# Fitting a nanobody to an NAD(P)-binding protein

How can one binder satisfy charged side chains, exposed backbone and hydrophobic surface at once? This site, on an NAD(P)-binding domain-containing protein from Lactobacillaceae, presents all three. Every structure and change in binding here is computed, not measured.

Target: MKVFVIGAHGQVGQQLVQSLLAQGDTVTGGYRDPATQAPAAAPRLISTKLDLDDTIGQMASLFTGQDAVAFAAGSRGKALLRVDLDGAIKAERAAEQAGVQRFVMLSALNAEQPGQWPAALYDYYIAKYYADEWLKRNTQLNYVIVQPGALTNDAGTGKVTLTPAGTAAIPRADVAAAIAAVLHSSLQRTTIKLASGPDLISDVIK

Starting nanobody: DVQLQESGGGLVQAGGSLRLSCAASGSLDDFYVVGWWRQAPGKEREFVARIMGDGSTRLADSVKGRFTISIDSAENTLALQMNRLKPEDTAVYYCFAYDGAYYWGQGTQVTVSS

Predicted starting complex, target first:
Amino acid sequence: MKVFVIGAHGQVGQQLVQSLLAQGDTVTGGYRDPATQAPAAAPRLISTKLDLDDTIGQMASLFTGQDAVAFAAGSRGKALLRVDLDGAIKAERAAEQAGVQRFVMLSALNAEQPGQWPAALYDYYIAKYYADEWLKRNTQLNYVIVQPGALTNDAGTGKVTLTPAGTAAIPRADVAAAIAAVLHSSLQRTTIKLASGPDLISDVIK
Amino acid sequence: DVQLQESGGGLVQAGGSLRLSCAASGSLDDFYVVGWWRQAPGKEREFVARIMGDGSTRLADSVKGRFTISIDSAENTLALQMNRLKPEDTAVYYCFAYDGAYYWGQGTQVTVSS
């Protein structure tokens, strides 16, 4: 499978690139500055410049010929409107314009439930919620929205739950492995909620 | 691993001021959100103030106009200036940071006497 990873330099994005390569995919990583951000050259790894301030047409040209797009970008709060919200929506629209049907969105647990949003993260959740809603309501993409609990930097376990508690957590490595599995799965136009748990990823994401 | 350490708590009379500081082991510029929560005895932890990565701030309605949140980039510290303190501001104040994971300080006690 040919997969374009948006946000390939991010903490989840770097691990997603590695998980996709390990399972035999051809990966194009999008980097704002490939000269400083791209990993060492590797078989089946292509590194390209992607700026989420580019036009939809420019991004669609980058996505042409890909089997899937995965969105794992974030601005670290520096540009919620332009990157986390508008950048995500433009990527969704660019995928449609390029004829790429498979789209995976890295979102946040319970983004569709504003009553559960932490007060300190409210603006972050606004961006995640409305980017998720555009994908669901305004595109025909074969999407999957992945909503992990709180991220950790622990080593991955390869084991998850799809029915997390509201305070649940998950290693970034397992989020990346789960997204890589989702891209190859039969899941269509749905949201999955994700945390550490007892189930092998291969058993629950098919 | 990120470590956060609060300082500047203490006892103050109503109407007084305190300035809390939070030192971080990593750059505060690397987080989506940094800020303050508080917990009064027998109550749930409540939001006080935060700064986003773009420098924008938000304060809880209960402290708006009295508290100011800021970052000193040269010192890599987060500050909470608390003015016109009231007895209901009595709480343990926690510094927090978020980068997809949550990081919390140990807390500093603020006590406002009437």

Numbering runs sequentially along each chain, not by an antibody scheme. All edits are to the binder, and each variant is compared with the baseline, the best design so far.

## Beside the target's basic residues

Asp29, in CDR1, grazes target Lys78. What does Asp29Lys do to the strength of the complex? It is predicted to weaken it greatly. No reliable pose emerges, perhaps because the two lysines repel.

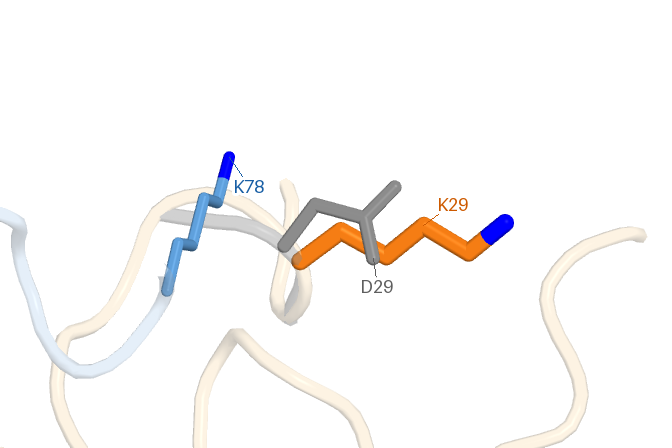
Asp29Lys near target Lys78, with the old side chain gray, the new one orange and the target blue. Dashes in these pictures mark polar contacts in a single prediction; the text follows the consensus of the predictions, so the two can differ.

Asp99, in CDR3, forms a salt bridge and a backbone hydrogen bond with target Arg172. True or false: Asp99Thr would outperform the baseline? False, it is predicted to fall far short. Its placement is uncertain, and neutral threonine cannot replace a charge pair that probably anchors this loop.

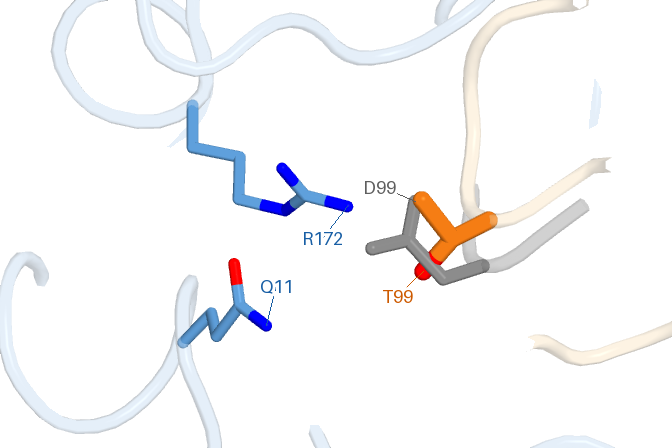
Asp99Thr with target Gln11 and Arg172.

Gly53, in CDR2, brushes target Arg76, Gly77 and Lys78. Which binds more tightly, Gly53Leu or the baseline? The baseline, by a wide predicted margin. The variant finds no convincing fit, suggesting that leucine crowds the target loop.

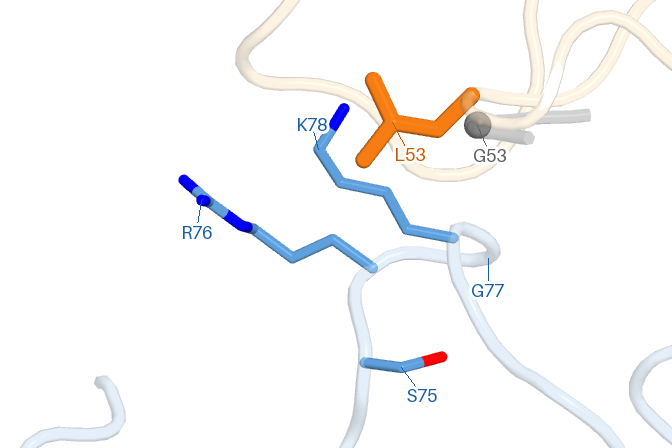
Gly53Leu, overlaid on the earlier pose, with target Ser75 to Lys78.

## The CDR3 tyrosines and the CDR2 turn

Tyr103, in CDR3, lightly touches target Asn153. Is Tyr103Asp expected to keep, gain or lose binding? It is likely to keep it, and the baseline stands. Asp103 makes no lasting contact. Binder Tyr102 loses its packing on target Leu121 and Ala150, while binder Arg50 gains packing on target Ala120. Position 103 seems peripheral.

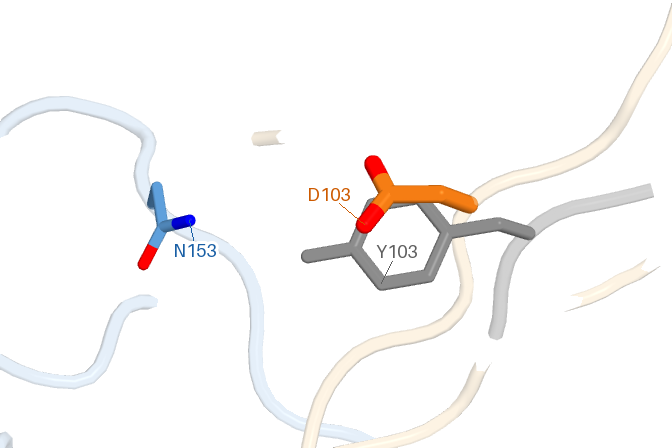
Tyr103Asp with target Asn153.

Back at Gly53, which skims the target's Arg76 to Lys78 loop, how does Gly53Thr affect binding? It severely impairs predicted binding, leaving no dependable pose. Since both polar threonine and nonpolar leucine fare badly, the turn probably needs glycine's small size or backbone freedom.

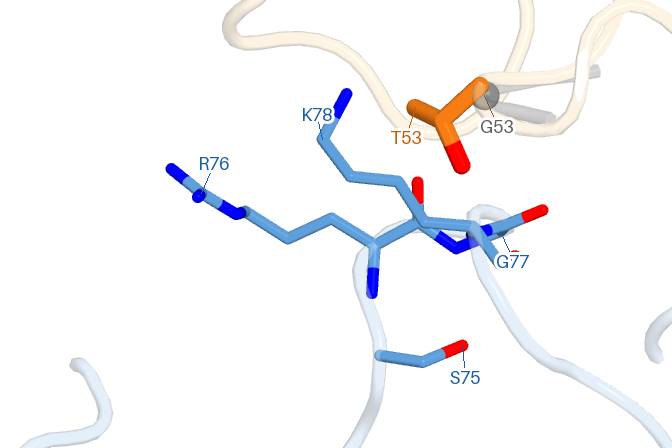
Gly53Thr, overlaid on the earlier pose, with target Ser75 to Lys78.

Tyr102, in CDR3, rests against target Leu121 and Ala150. Does Tyr102Gly improve complementarity? No, predicted binding worsens sharply, and the complex is poorly defined. Tyr103Asp loses these contacts at no evident cost, so the ring may also matter for holding CDR3 in shape.

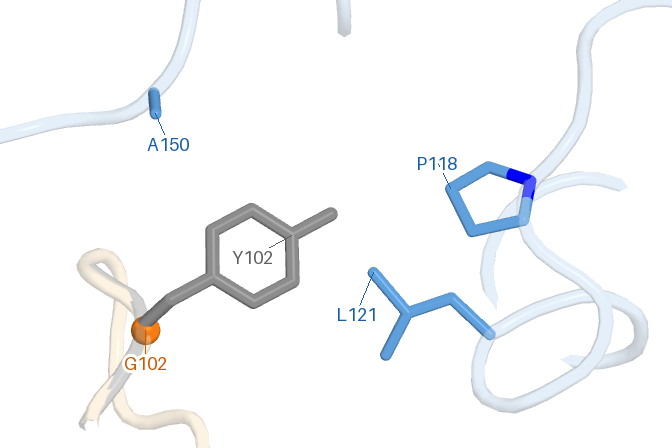
Tyr102Gly, overlaid on the earlier pose, with target Pro118, Leu121 and Ala150.

## Around target Leu80 and Leu121

Met52, in CDR2, lies against target Leu80. What does Met52Ile do to the complex? It weakens it greatly in the prediction, with no clear docking arrangement. Isoleucine is also hydrophobic, but branches next to the backbone and may not fit where flexible methionine does.

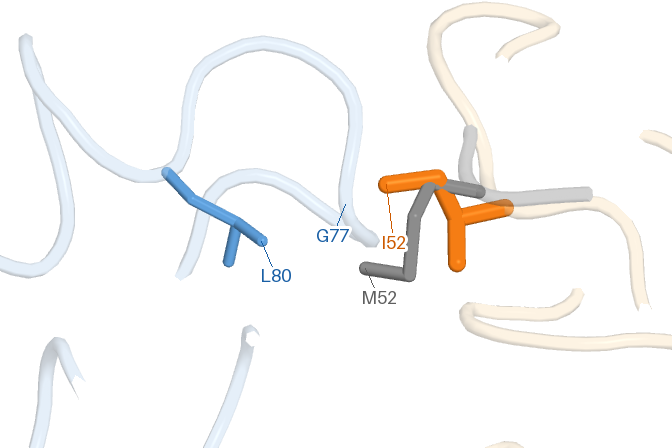
Met52Ile with target Gly77 and Leu80.

True or false: Met52Asn, replacing that same neighbor of target Leu80, would outperform the baseline? True, it is predicted to bind better and becomes the baseline. Asn52 hydrogen-bonds to target Asp123, while binder Tyr32 now packs against Leu80. The gain plausibly comes from adding a polar partner while keeping the leucine covered.

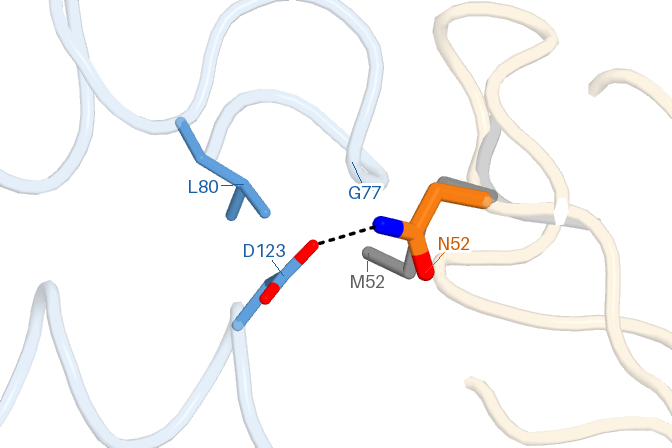
Met52Asn with target Gly77, Leu80 and Asp123.

Val33, in CDR1, presses on target Leu121. Which binds more tightly, Val33Ala or the baseline? The prediction strongly favors the baseline. The variant has no trustworthy pose, possibly because alanine leaves a gap beside the leucine.

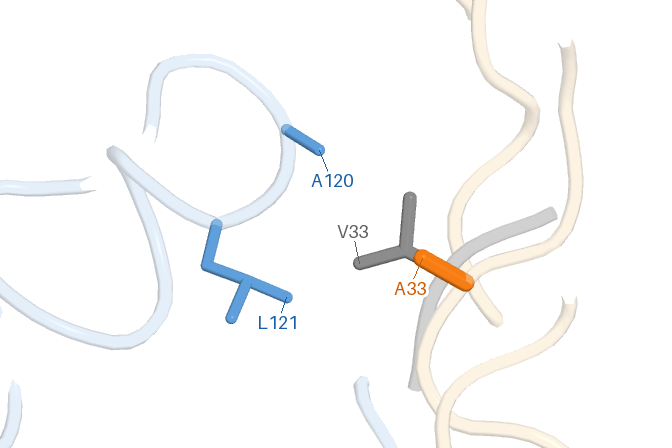
Val33Ala with target Ala120 and Leu121.

Tyr32, in CDR1, now packs against target Gly74, Arg76, Gly77, Leu80 and Tyr124, and hydrogen-bonds to Asp84 and the Ser75 backbone. Should Tyr32Gly keep, gain or lose binding? It is expected to lose a great deal. No firm pose remains, presumably because removing the side chain empties this space and loosens the loop.

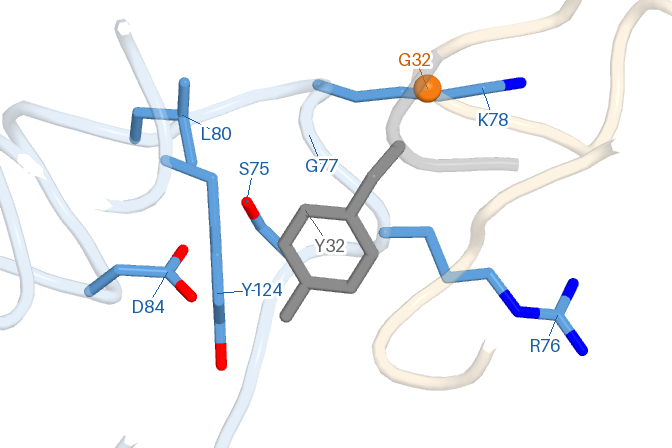
Tyr32Gly with target Ser75 to Lys78, Leu80, Asp84 and Tyr124.

## Along the target's Arg76 to Lys78 loop

Asp30, in CDR1, forms a salt bridge with target Arg76. What effect does Asp30Gln have? Predicted binding is essentially unchanged, so the baseline stays. Gln30 only brushes the arginine. The bridge may be worth little because water competes for both charges.

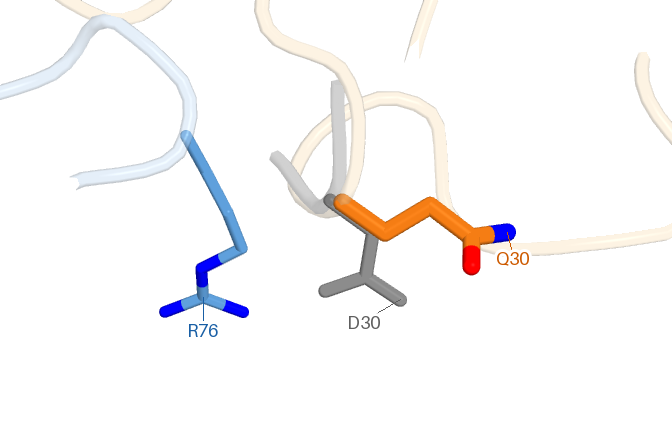
Asp30Gln with target Arg76.

Asp54, in CDR2, makes a backbone-to-backbone hydrogen bond with target Gly77 and leans on Lys78. Does Asp54Glu improve the fit? No, modelled binding is far worse, and the binder cannot be placed with confidence. The charge is the same, so the extra length is the likely problem.

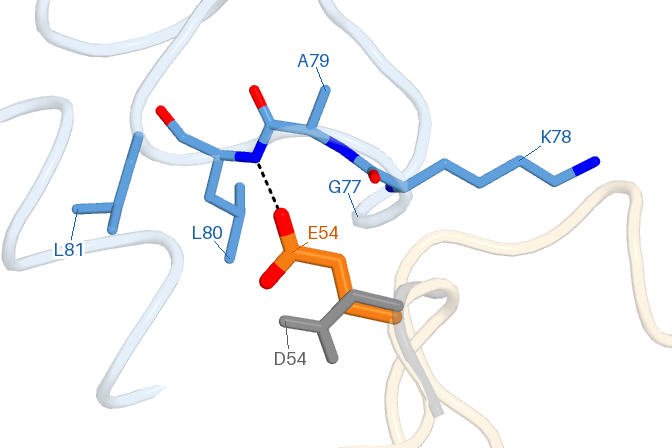
Asp54Glu with target Gly77 to Leu81.

## Between the target's Ala120 and Tyr124

Tyr98, in CDR3, packs against target Leu121 and Tyr124. What does Tyr98Phe do to the complex? It is predicted to strengthen it, and this variant becomes the baseline. Phe98 keeps the same partners. The contacts do not explain the gain, though shedding a hydroxyl may make the ring easier to bury.

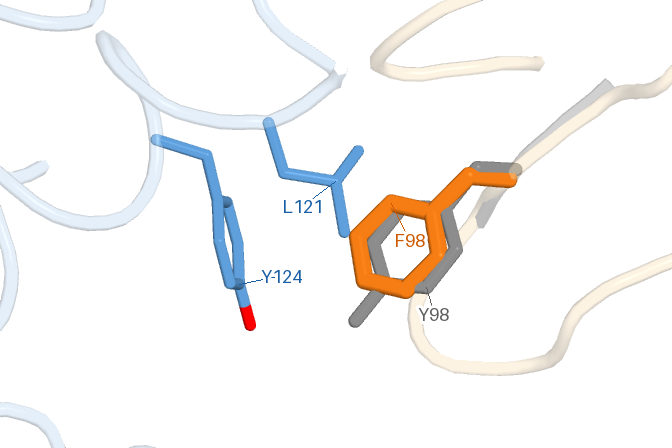
Tyr98Phe with target Leu121 and Tyr124.

Phe96, at the base of CDR3, sits against target Ala120. True or false: Phe96Leu would outperform the baseline? False, it is expected to do far worse. Leu96 has no stable target contact, and binder Asn52 loses its bond to target Asp123, although binder Asp30 gains packing on target Arg76. Leucine seems too small to reach Ala120, which may let the binder shift.

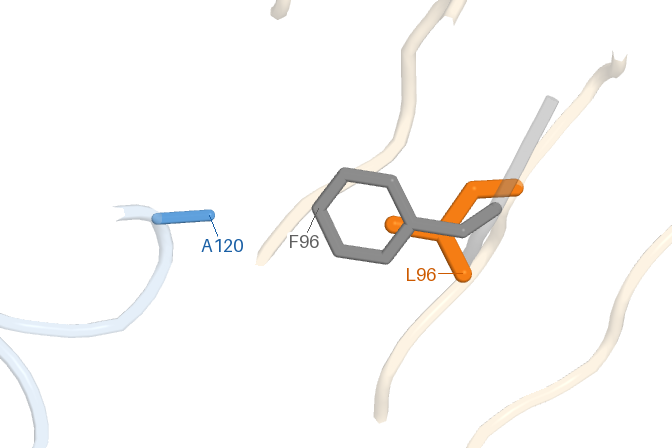
Phe96Leu with target Ala120.

## Where CDR1 and CDR2 meet the target

Tyr32 still spans target Gly74, Arg76, Gly77, Leu80 and Tyr124, with hydrogen bonds to Ser75 and Asp84. Which binds more tightly, Tyr32Ile or the baseline? Tyr32Ile is predicted to, and becomes the baseline. Ile32 packs only against Arg76, Gly77 and Tyr124, without the hydrogen bonds. Taken with the glycine result, this suggests that the position needs nonpolar bulk, and that tyrosine's bonds may not repay the cost of burying its hydroxyl.

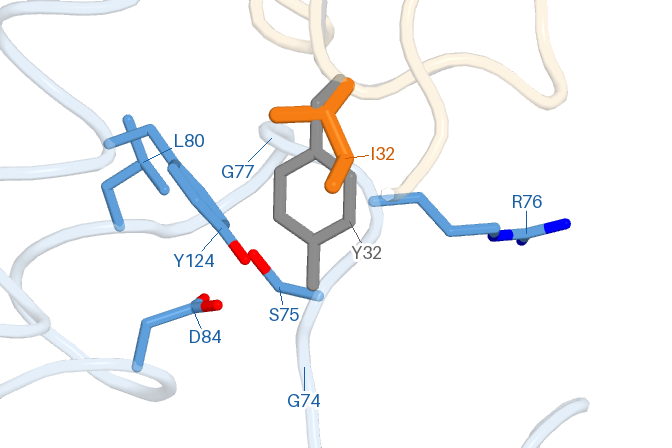
Tyr32Ile with target Gly74 to Gly77, Leu80, Asp84 and Tyr124.

Asn52 hydrogen-bonds to target Asp123. Is Asn52Asp expected to keep, gain or lose binding? It is likely to lose heavily, and no credible pose appears. The shape hardly changes, but a hydrogen-bond donor becomes a negative charge that probably repels Asp123.

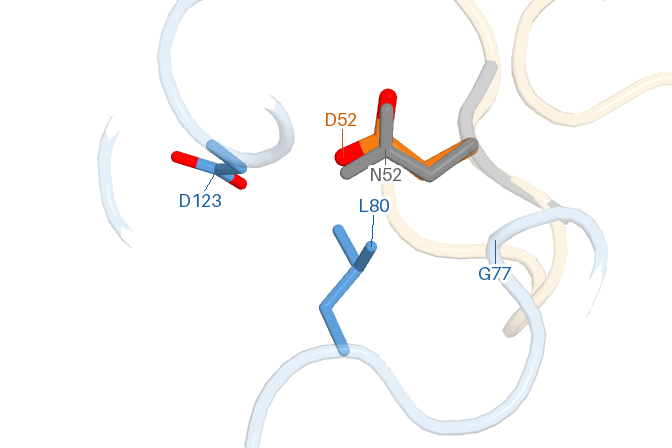
Asn52Asp, overlaid on the earlier pose, with target Gly77, Leu80 and Asp123.

Asp54 still bonds to the backbone of target Gly77 and rests on Lys78. How does Asp54Ser affect binding? It greatly impairs predicted binding. Ser54 retains those contacts, but binder Asn52 loses its bond to target Asp123. With glutamate also faring poorly, aspartate's combination of short reach and charge may be what positions CDR2.

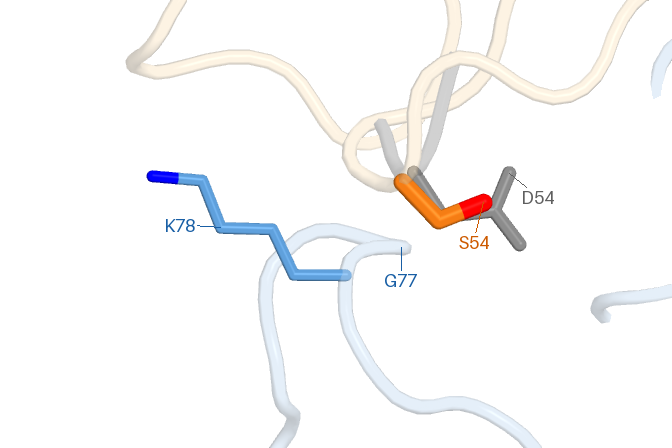
Asp54Ser with target Gly77 and Lys78.

## What this target wants

The best design carries Tyr32Ile/Met52Asn/Tyr98Phe. It is predicted to bind far better than the starting nanobody, with a confidently modelled interface.

Final nanobody: DVQLQESGGGLVQAGGSLRLSCAASGSLDDFIVVGWWRQAPGKEREFVARINGDGSTRLADSVKGRFTISIDSAENTLALQMNRLKPEDTAVYYCFAFDGAYYWGQGTQVTVSS

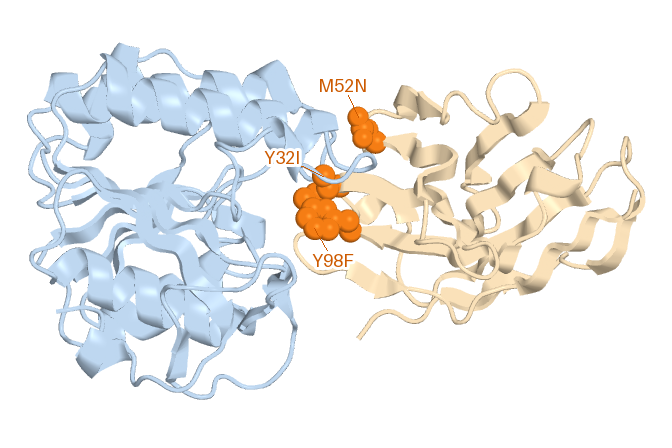
The final complex, with the target pale blue, the binder pale orange and the changed side chains as orange spheres.

The predictions favor close nonpolar packing over the target's Ala119 to Tyr124 stretch. Binder Phe96 covers Ala120, joined by the untested framework residues Trp37 and Phe47. Binder Val33, Phe98 and Tyr102 surround target Leu121, while Ile32 and Phe98 meet target Tyr124. Isoleucine at 32 and phenylalanine at 98 are preferred to tyrosine.

They also favor matched polar partners. Target Asp123 takes a neutral donor at binder position 52, alongside a salt bridge from binder Arg50. Binder Asp99 pairs with target Arg172 and hydrogen-bonds to Gln11, and binder Asp29 pairs with target Lys78 in the final model. Backbone hydrogen bonds join binder Asp54 to target Gly77 and binder Gly100 to target Leu151. Binder positions 30 and 103 each tolerate the substitution tried.

The predictions disfavor like charges facing target Lys78 or Asp123, isoleucine at binder position 52, added bulk at Gly53, and replacing Asp54 or Asp99. They likewise disfavor cutting position 32 or 102 back to glycine, or shrinking Val33 or Phe96.